Q: The target is a recombinase family protein from Streptomyces, and the binder is an 88-residue minibinder.

Target: MSLILDVTSSVDKQSLLARRSAPASSGAAASGSRPGSAERSRQLRDLRLSILRSLTTGVPGQPRVGLYVLVKDNSSAGERRAVALACAGRAGFEVAETYVDDTWRSDPVSRFALARAYAALRRRDIHGLVVASQVDISPIDSVYEQELRRLWAAGGFLDLALDETRL

Starting design: MSEKELMLSRLRIVKKGASKEAKPKLEEIIKAVEQPEPKVDKKVVRELKKLAEKNEDLIENFLDYVKFQYEYGGLGDSELYRQFVDAL

Structure prediction before any mutation:
Amino acid sequence: MSLILDVTSSVDKQSLLARRSAPASSGAAASGSRPGSAERSRQLRDLRLSILRSLTTGVPGQPRVGLYVLVKDNSSAGERRAVALACAGRAGFEVAETYVDDTWRSDPVSRFALARAYAALRRRDIHGLVVASQVDISPIDSVYEQELRRLWAAGGFLDLALDETRL
Amino acid sequence: MSEKELMLSRLRIVKKGASKEAKPKLEEIIKAVEQPEPKVDKKVVRELKKLAEKNEDLIENFLDYVKFQYEYGGLGDSELYRQFVDAL
Repeated sequence: MSLILDVTSSVDKQSLLARRSAPASSGAAASGSRPGSAERSRQLRDLRLSILRSLTTGVPGQPRVGLYVLVKDNSSAGERRAVALACAGRAGFEVAETYVDDTWRSDPVSRFALARAYAALRRRDIHGLVVASQVDISPIDSVYEQELRRLWAAGGFLDLALDETRL
Repeated sequence: MSEKELMLSRLRIVKKGASKEAKPKLEEIIKAVEQPEPKVDKKVVRELKKLAEKNEDLIENFLDYVKFQYEYGGLGDSELYRQFVDAL
């Protein structure tokens, strides 16, 4: 018997607020050749949706969410918020607060409003975030995936008005 | 950018937004990380964690991220990250 391996993601604190074991990002079967950005975008969407479903399916009540906006310029911030708000409405989510960050803070770890959103998740004031599109989190796929998994570890989901496969 | 340089960049940003009480602790950690062989004081990290839980969202988020990266993000072999995680 070998005691060498312990690489599971189960070190998270147990939470009664709809938390489950993290789904594997590669649950979709790969067949044949698979390089390319289109496949990567589908994998990211599938990961996000599996997290979203695992946190909302069978859970009573209306999820509470924050709207998150990463400002690229002032002319588009209101539009992106409105798109995220409409998405939350269609999903049946209650909107608790809007969180806005400046594009000068491109690293998600250093974003003040995103940090406040994580604090709200830890307090269970919200159960997820809704954004207009992937680029509000990160246009870099590896950074984006890391944030999806970090949200999952904090007990939160992400919903997008425009999913990863579109634009 | 190396993992050390990235952590320093983040720590400096976090320090700029930190409370008067947290700033000296963050500066001590930054100085330790800047050394060729970092030796981060676990006591200082634990004190910083206690402050972060009260009202330092950016610091709390940074510490959660370091723990996440060590445990899940491919930095499980990093001695620098381990020193933080041992205090968390």

Where do they meet?

A: The site is mostly helical and rich in arginine, including target R116, R122, R149 and R150, with nonpolar surface at V109, F112 and A115 and an acidic loop residue, D107. The binder engages it through helices 1 and 4. Every structure here is computed, and every binding outcome is judged from those models rather than measured.

Q: Binder Y65, in helix 4, rests against target V109, Q146 and R150 and hydrogen-bonds to Q146. What does Y65->H do?

A: It brings a large predicted loss. The binder has no reliable placement, so the cause is uncertain, though histidine may suit this spot poorly.

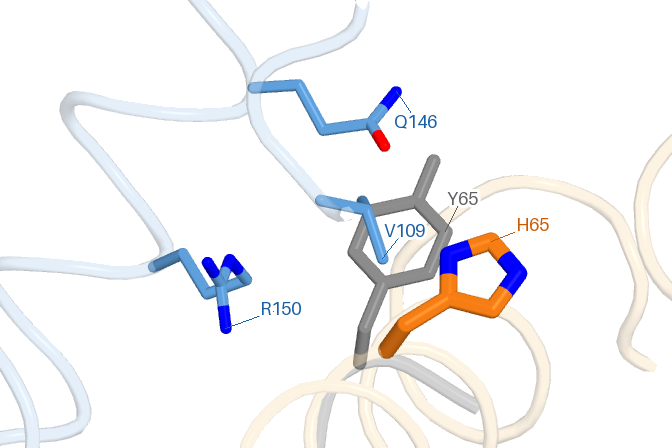
Y65->H overlaid on the earlier pose near target V109, Q146 and R150, with the old side chain gray, the new one orange and target residues blue. In every panel, a dashed line is a polar contact in that particular model; the description keeps to bonds found in a majority of the models.

Q: Binder I13, in helix 1, touches target S110. How does I13->T fare?

A: It is predicted to be highly damaging, and no convincing complex forms. Smaller, more polar threonine probably supplies less of the packing that isoleucine offers.

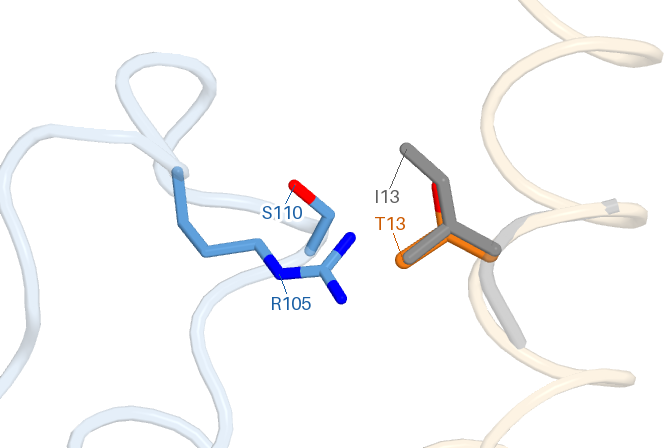
I13->T overlaid on the earlier pose near target R105 and S110.

Q: Binder E60, in helix 4, lies against target R122 and forms a salt bridge with it. What about E60->M?

A: This substitution is predicted to be beneficial and enters the working design. Methionine only grazes R122, so the contacts do not explain the gain. Perhaps the bridge is dispensable because binder D64 also pairs with that arginine.

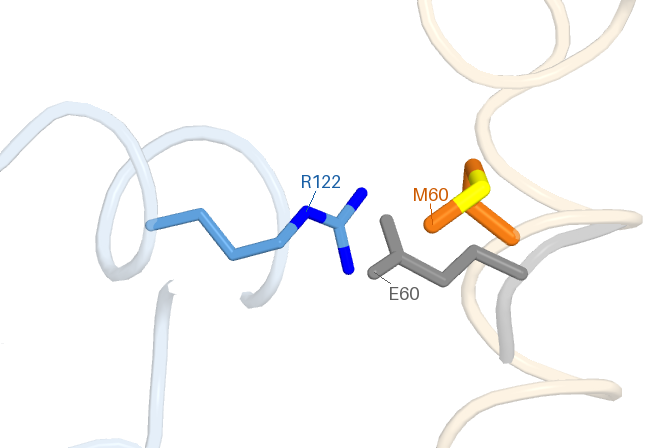
E60->M beside target R122.

Q: Binder L58, in helix 4, sits against target S110 and F112. What happens with L58->Y?

A: The design underperforms badly in silico. Tyrosine touches S110, F112 and A115 and hydrogen-bonds to the S110 backbone, but binder D57 trades target A115 and R116 for A119. The bulky ring may displace its neighbour, costing more than the new bond returns.

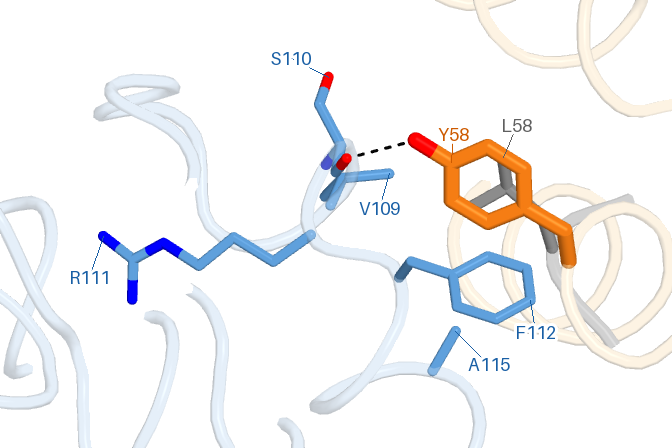
L58->Y among target S110, F112 and A115.

Q: Binder R10, in helix 1, forms a salt bridge with target D107 and leans on V109. And R10->L?

A: That is predicted to be strongly deleterious. The models settle on no dependable arrangement, plausibly because leucine cannot pair with the charge of D107.

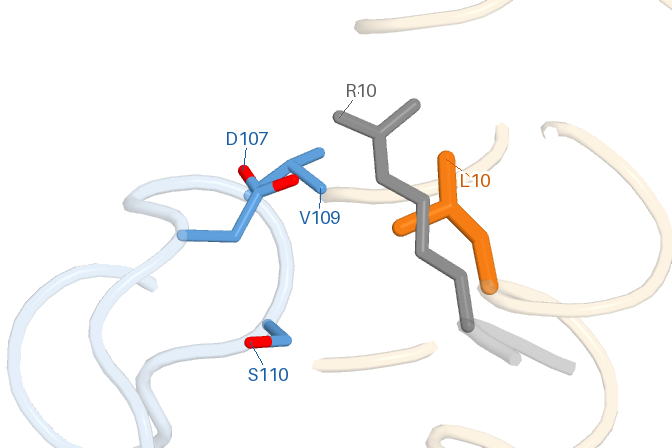
R10->L near target D107, V109 and S110.

Q: Binder D57, in helix 4, contacts target A115 and R116. What follows from D57->S?

A: A large predicted loss follows. Serine touches the same residues, but the binder shifts. Aspartate's negative charge may help position it on this arginine-rich surface.

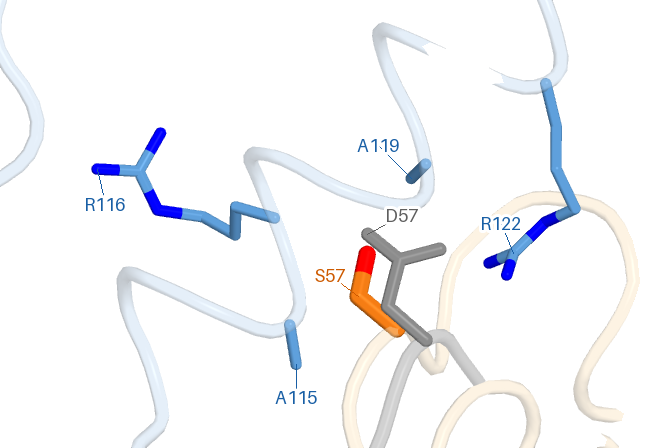
D57->S near target A115, R116, A119 and R122.

Q: Consider D57->H/N61->S/F68->M/Y72->Q, all in helix 4. Binder D57 meets target A115 and R116, while N61 touches A115 and hydrogen-bonds to R150 and the V109 backbone. Binder F68 covers target R149, R150 and A153, and Y72 meets target L17. How does it compare?

A: It is predicted to be very harmful. The binder moves, with H57 adding target A119 and Y65 resting against Q146. S61 keeps only the R150 bond, M68 touches Q146 and R150, and Q72 brushes R149. Losing the backbone bond and aromatic packing may matter, but no substitution can be blamed alone.

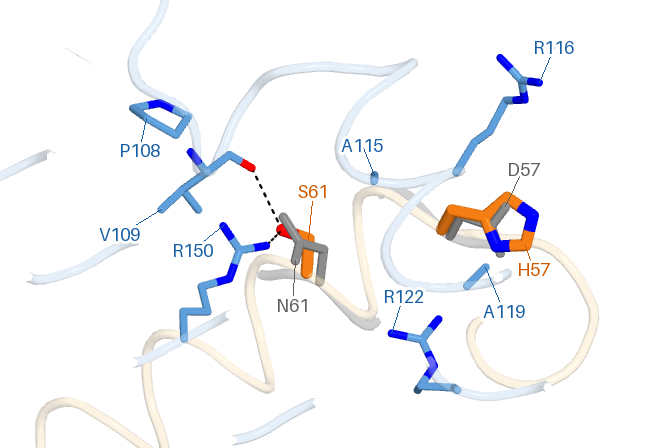
N61->S/D57->H near target V109, A115, R116, A119 and R150.

Q: R10->E/I13->V/D57->E/L58->Y changes the binder residues touching target D107, V109, S110, F112, A115 and R116. What is the result?

A: The predicted loss is severe, with no credible docking. Glutamate at binder position 10 probably repels D107, and L58->Y is already unfavorable alone, but the effects cannot be separated.

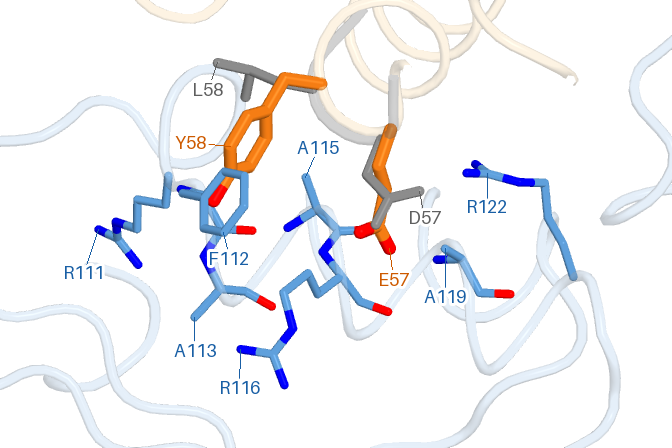
L58->Y/D57->E overlaid on the earlier pose near target F112, A115 and R116.

Q: Back at binder R10, the partner of target D107 and V109, what does R10->I give?

A: It is predicted to be highly deleterious. Isoleucine keeps the V109 contact, but the salt bridge goes, as does binder Y65's hydrogen bond to target Q146. Together with leucine's result, this suggests that nonpolar contact cannot replace the positive charge.

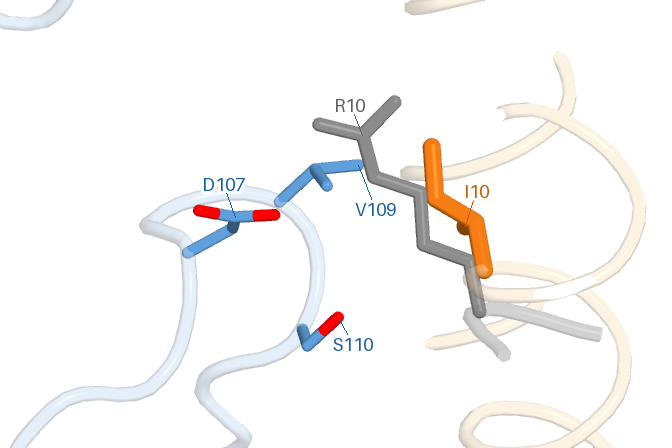
R10->I near target D107, V109 and S110.

Q: Binder Y70, in helix 4, has no consistent contact with the target. How about Y70->E?

A: It underperforms by a wide margin in silico and leaves the binding mode unresolved. Interface contacts do not explain this; the tyrosine may support the binder's own fold.

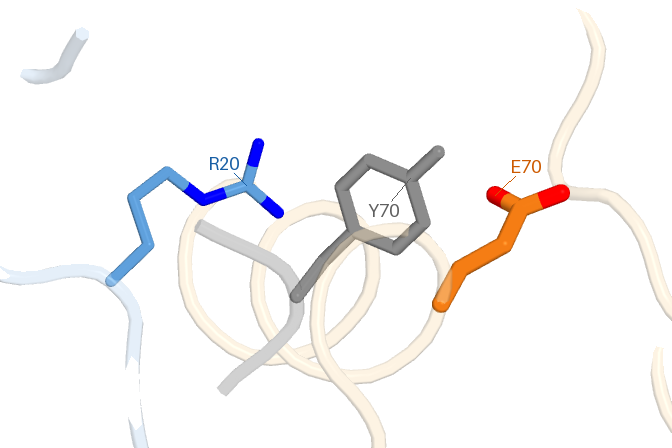
Y70->E overlaid on the earlier pose near target R20.

Q: Binder L6, in helix 1, skims target D107, and R10 engages D107 and V109. Binder D64 bridges to target R122, and Y72 touches target L17. What comes of L6->Q/R10->F/D64->H/Y72->W?

A: The set is predicted to be very damaging, and no trustworthy complex emerges. Removing the charged partners of both D107 and R122 is a likely contributor.

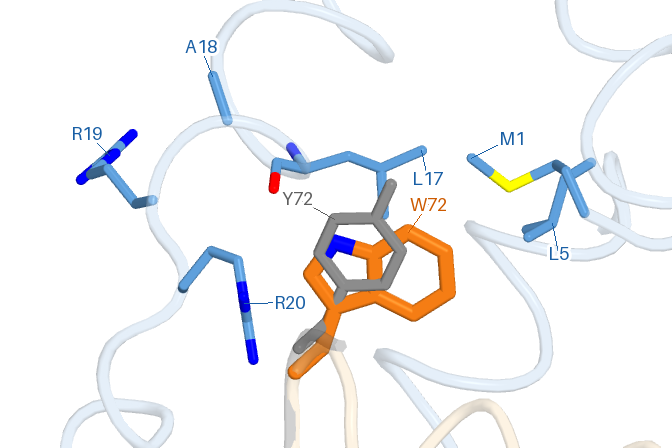
Y72->W overlaid on the earlier pose near target L17, A18, R19 and R20.

Q: Binder N61 touches target A115 and hydrogen-bonds to R150 and the V109 backbone. What does N61->I do?

A: The outcome is a steep predicted loss, with the binder's position undetermined. Isoleucine's side chain cannot make hydrogen bonds, which this position probably needs.

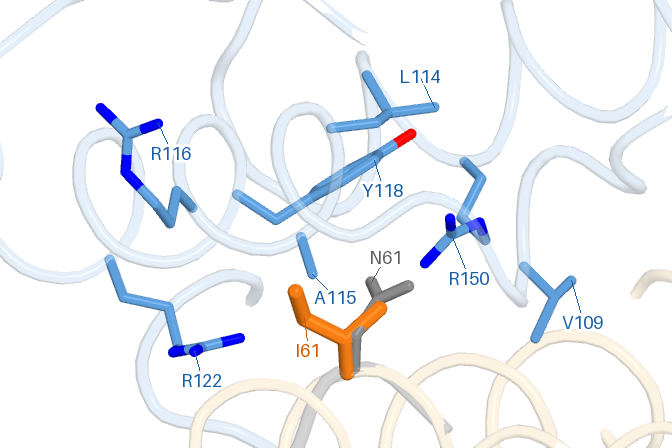
N61->I overlaid on the earlier pose near target V109, A115 and R150.

Q: And N61->Q/Y65->N/E71->D/G74->W? Binder N61 and Y65 together contact target V109, A115, Q146 and R150, while E71 in helix 4 and G74 in a loop have no lasting target contact.

A: This design is predicted to be strongly harmful and cannot be placed with confidence. Glutamine's extra length might misalign the hydrogen bonds, or tryptophan might strain the loop, but neither idea is tested alone.

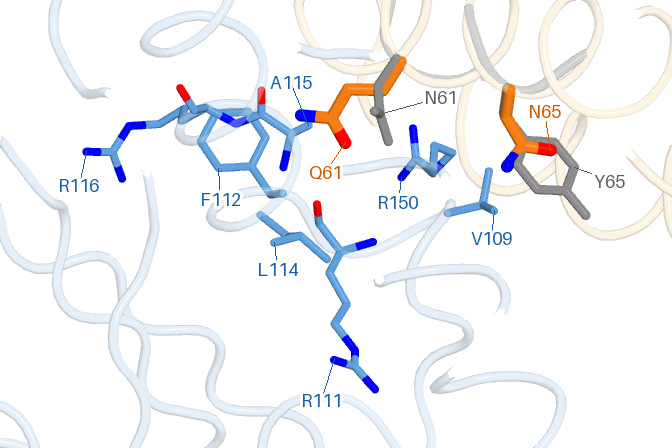
N61->Q/Y65->N overlaid on the earlier pose near target V109, A115 and R150.

Q: What about N61->H, replacing the binder asparagine that meets target V109, A115 and R150?

A: It is predicted to be advantageous and joins E60->M in the working design. Histidine keeps the R150 hydrogen bond, bonds to the backbone of target P108, and nestles against V109, L114, A115 and Y118. Binder Y65 loses its bond to Q146. The ring seems to add packing while preserving polar anchoring.

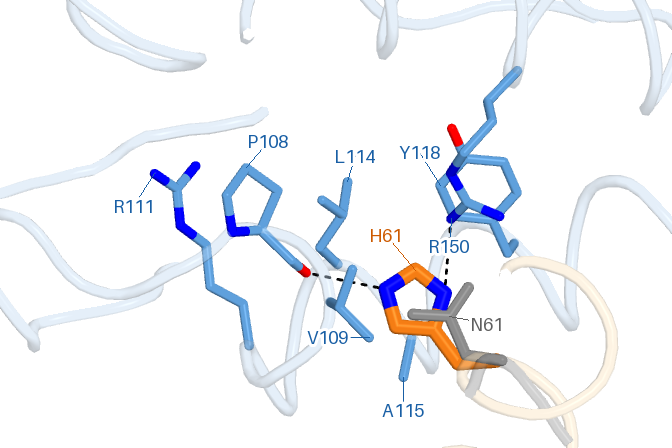
N61->H among target P108, V109, L114, A115, Y118 and R150.

Q: With H61 so placed, binder L58 touches target S110, F112 and A115, Y65 touches V109 and R150, and Y72 touches target Q14 and L17. How does L58->M/H61->N/Y65->N/Y72->F fare?

A: It outperforms the working design in silico and replaces it. The pose shifts, yet M58 and N65 keep their predecessors' partners. N61 regains its original contacts, and F72 has no persistent target contact. Flexible methionine and a smaller residue at 65 may let the helix seat better, though no single substitution can take the credit.

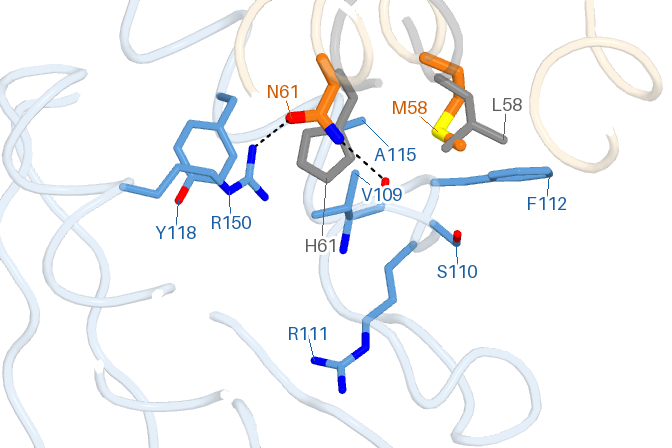
H61->N/L58->M near target V109, S110, F112, A115 and R150.

Q: Which design is best overall?

A: The one carrying L58->M/E60->M/Y65->N/Y72->F, with asparagine restored at 61. It shows a large predicted gain over the start and a confidently modelled interface.

Its sequence: MSEKELMLSRLRIVKKGASKEAKPKLEEIIKAVEQPEPKVDKKVVRELKKLAEKNEDMIMNFLDNVKFQYEFGGLGDSELYRQFVDAL

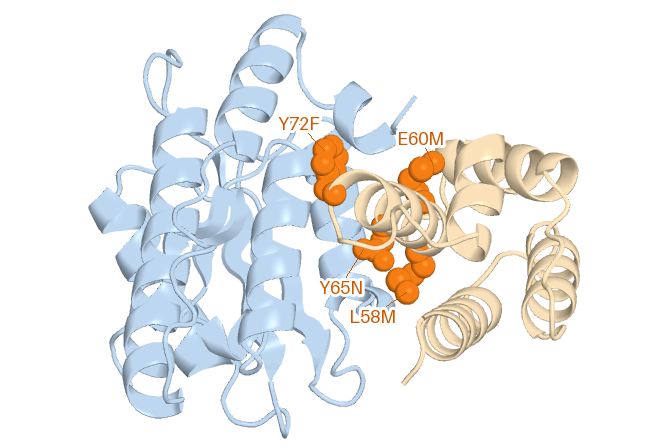
The whole final complex, with the target pale blue, the binder pale orange and side chains that differ from the start as orange spheres.

Q: What does this target want from a binder?

A: The predictions favor arginine at binder position 10 for target D107, isoleucine at 13 against S110 and F112, and aspartate at 57 beside R116. They favor leucine or methionine at 58, and asparagine or histidine at 61 to bond with both R150 and the target backbone. Methionine is preferred over glutamate at 60. Position 65 accepts tyrosine or, in the best combination, asparagine. Binder D64, F68 and Q69 complete the interface with a salt bridge, aromatic packing and a hydrogen bond, though none is varied alone.

The models disfavor removing the charge at 10 or 57, threonine at 13, tyrosine at 58, isoleucine at 61 and histidine at 65. They also disfavor glutamate at 70, even though that position makes no consistent contact with the target.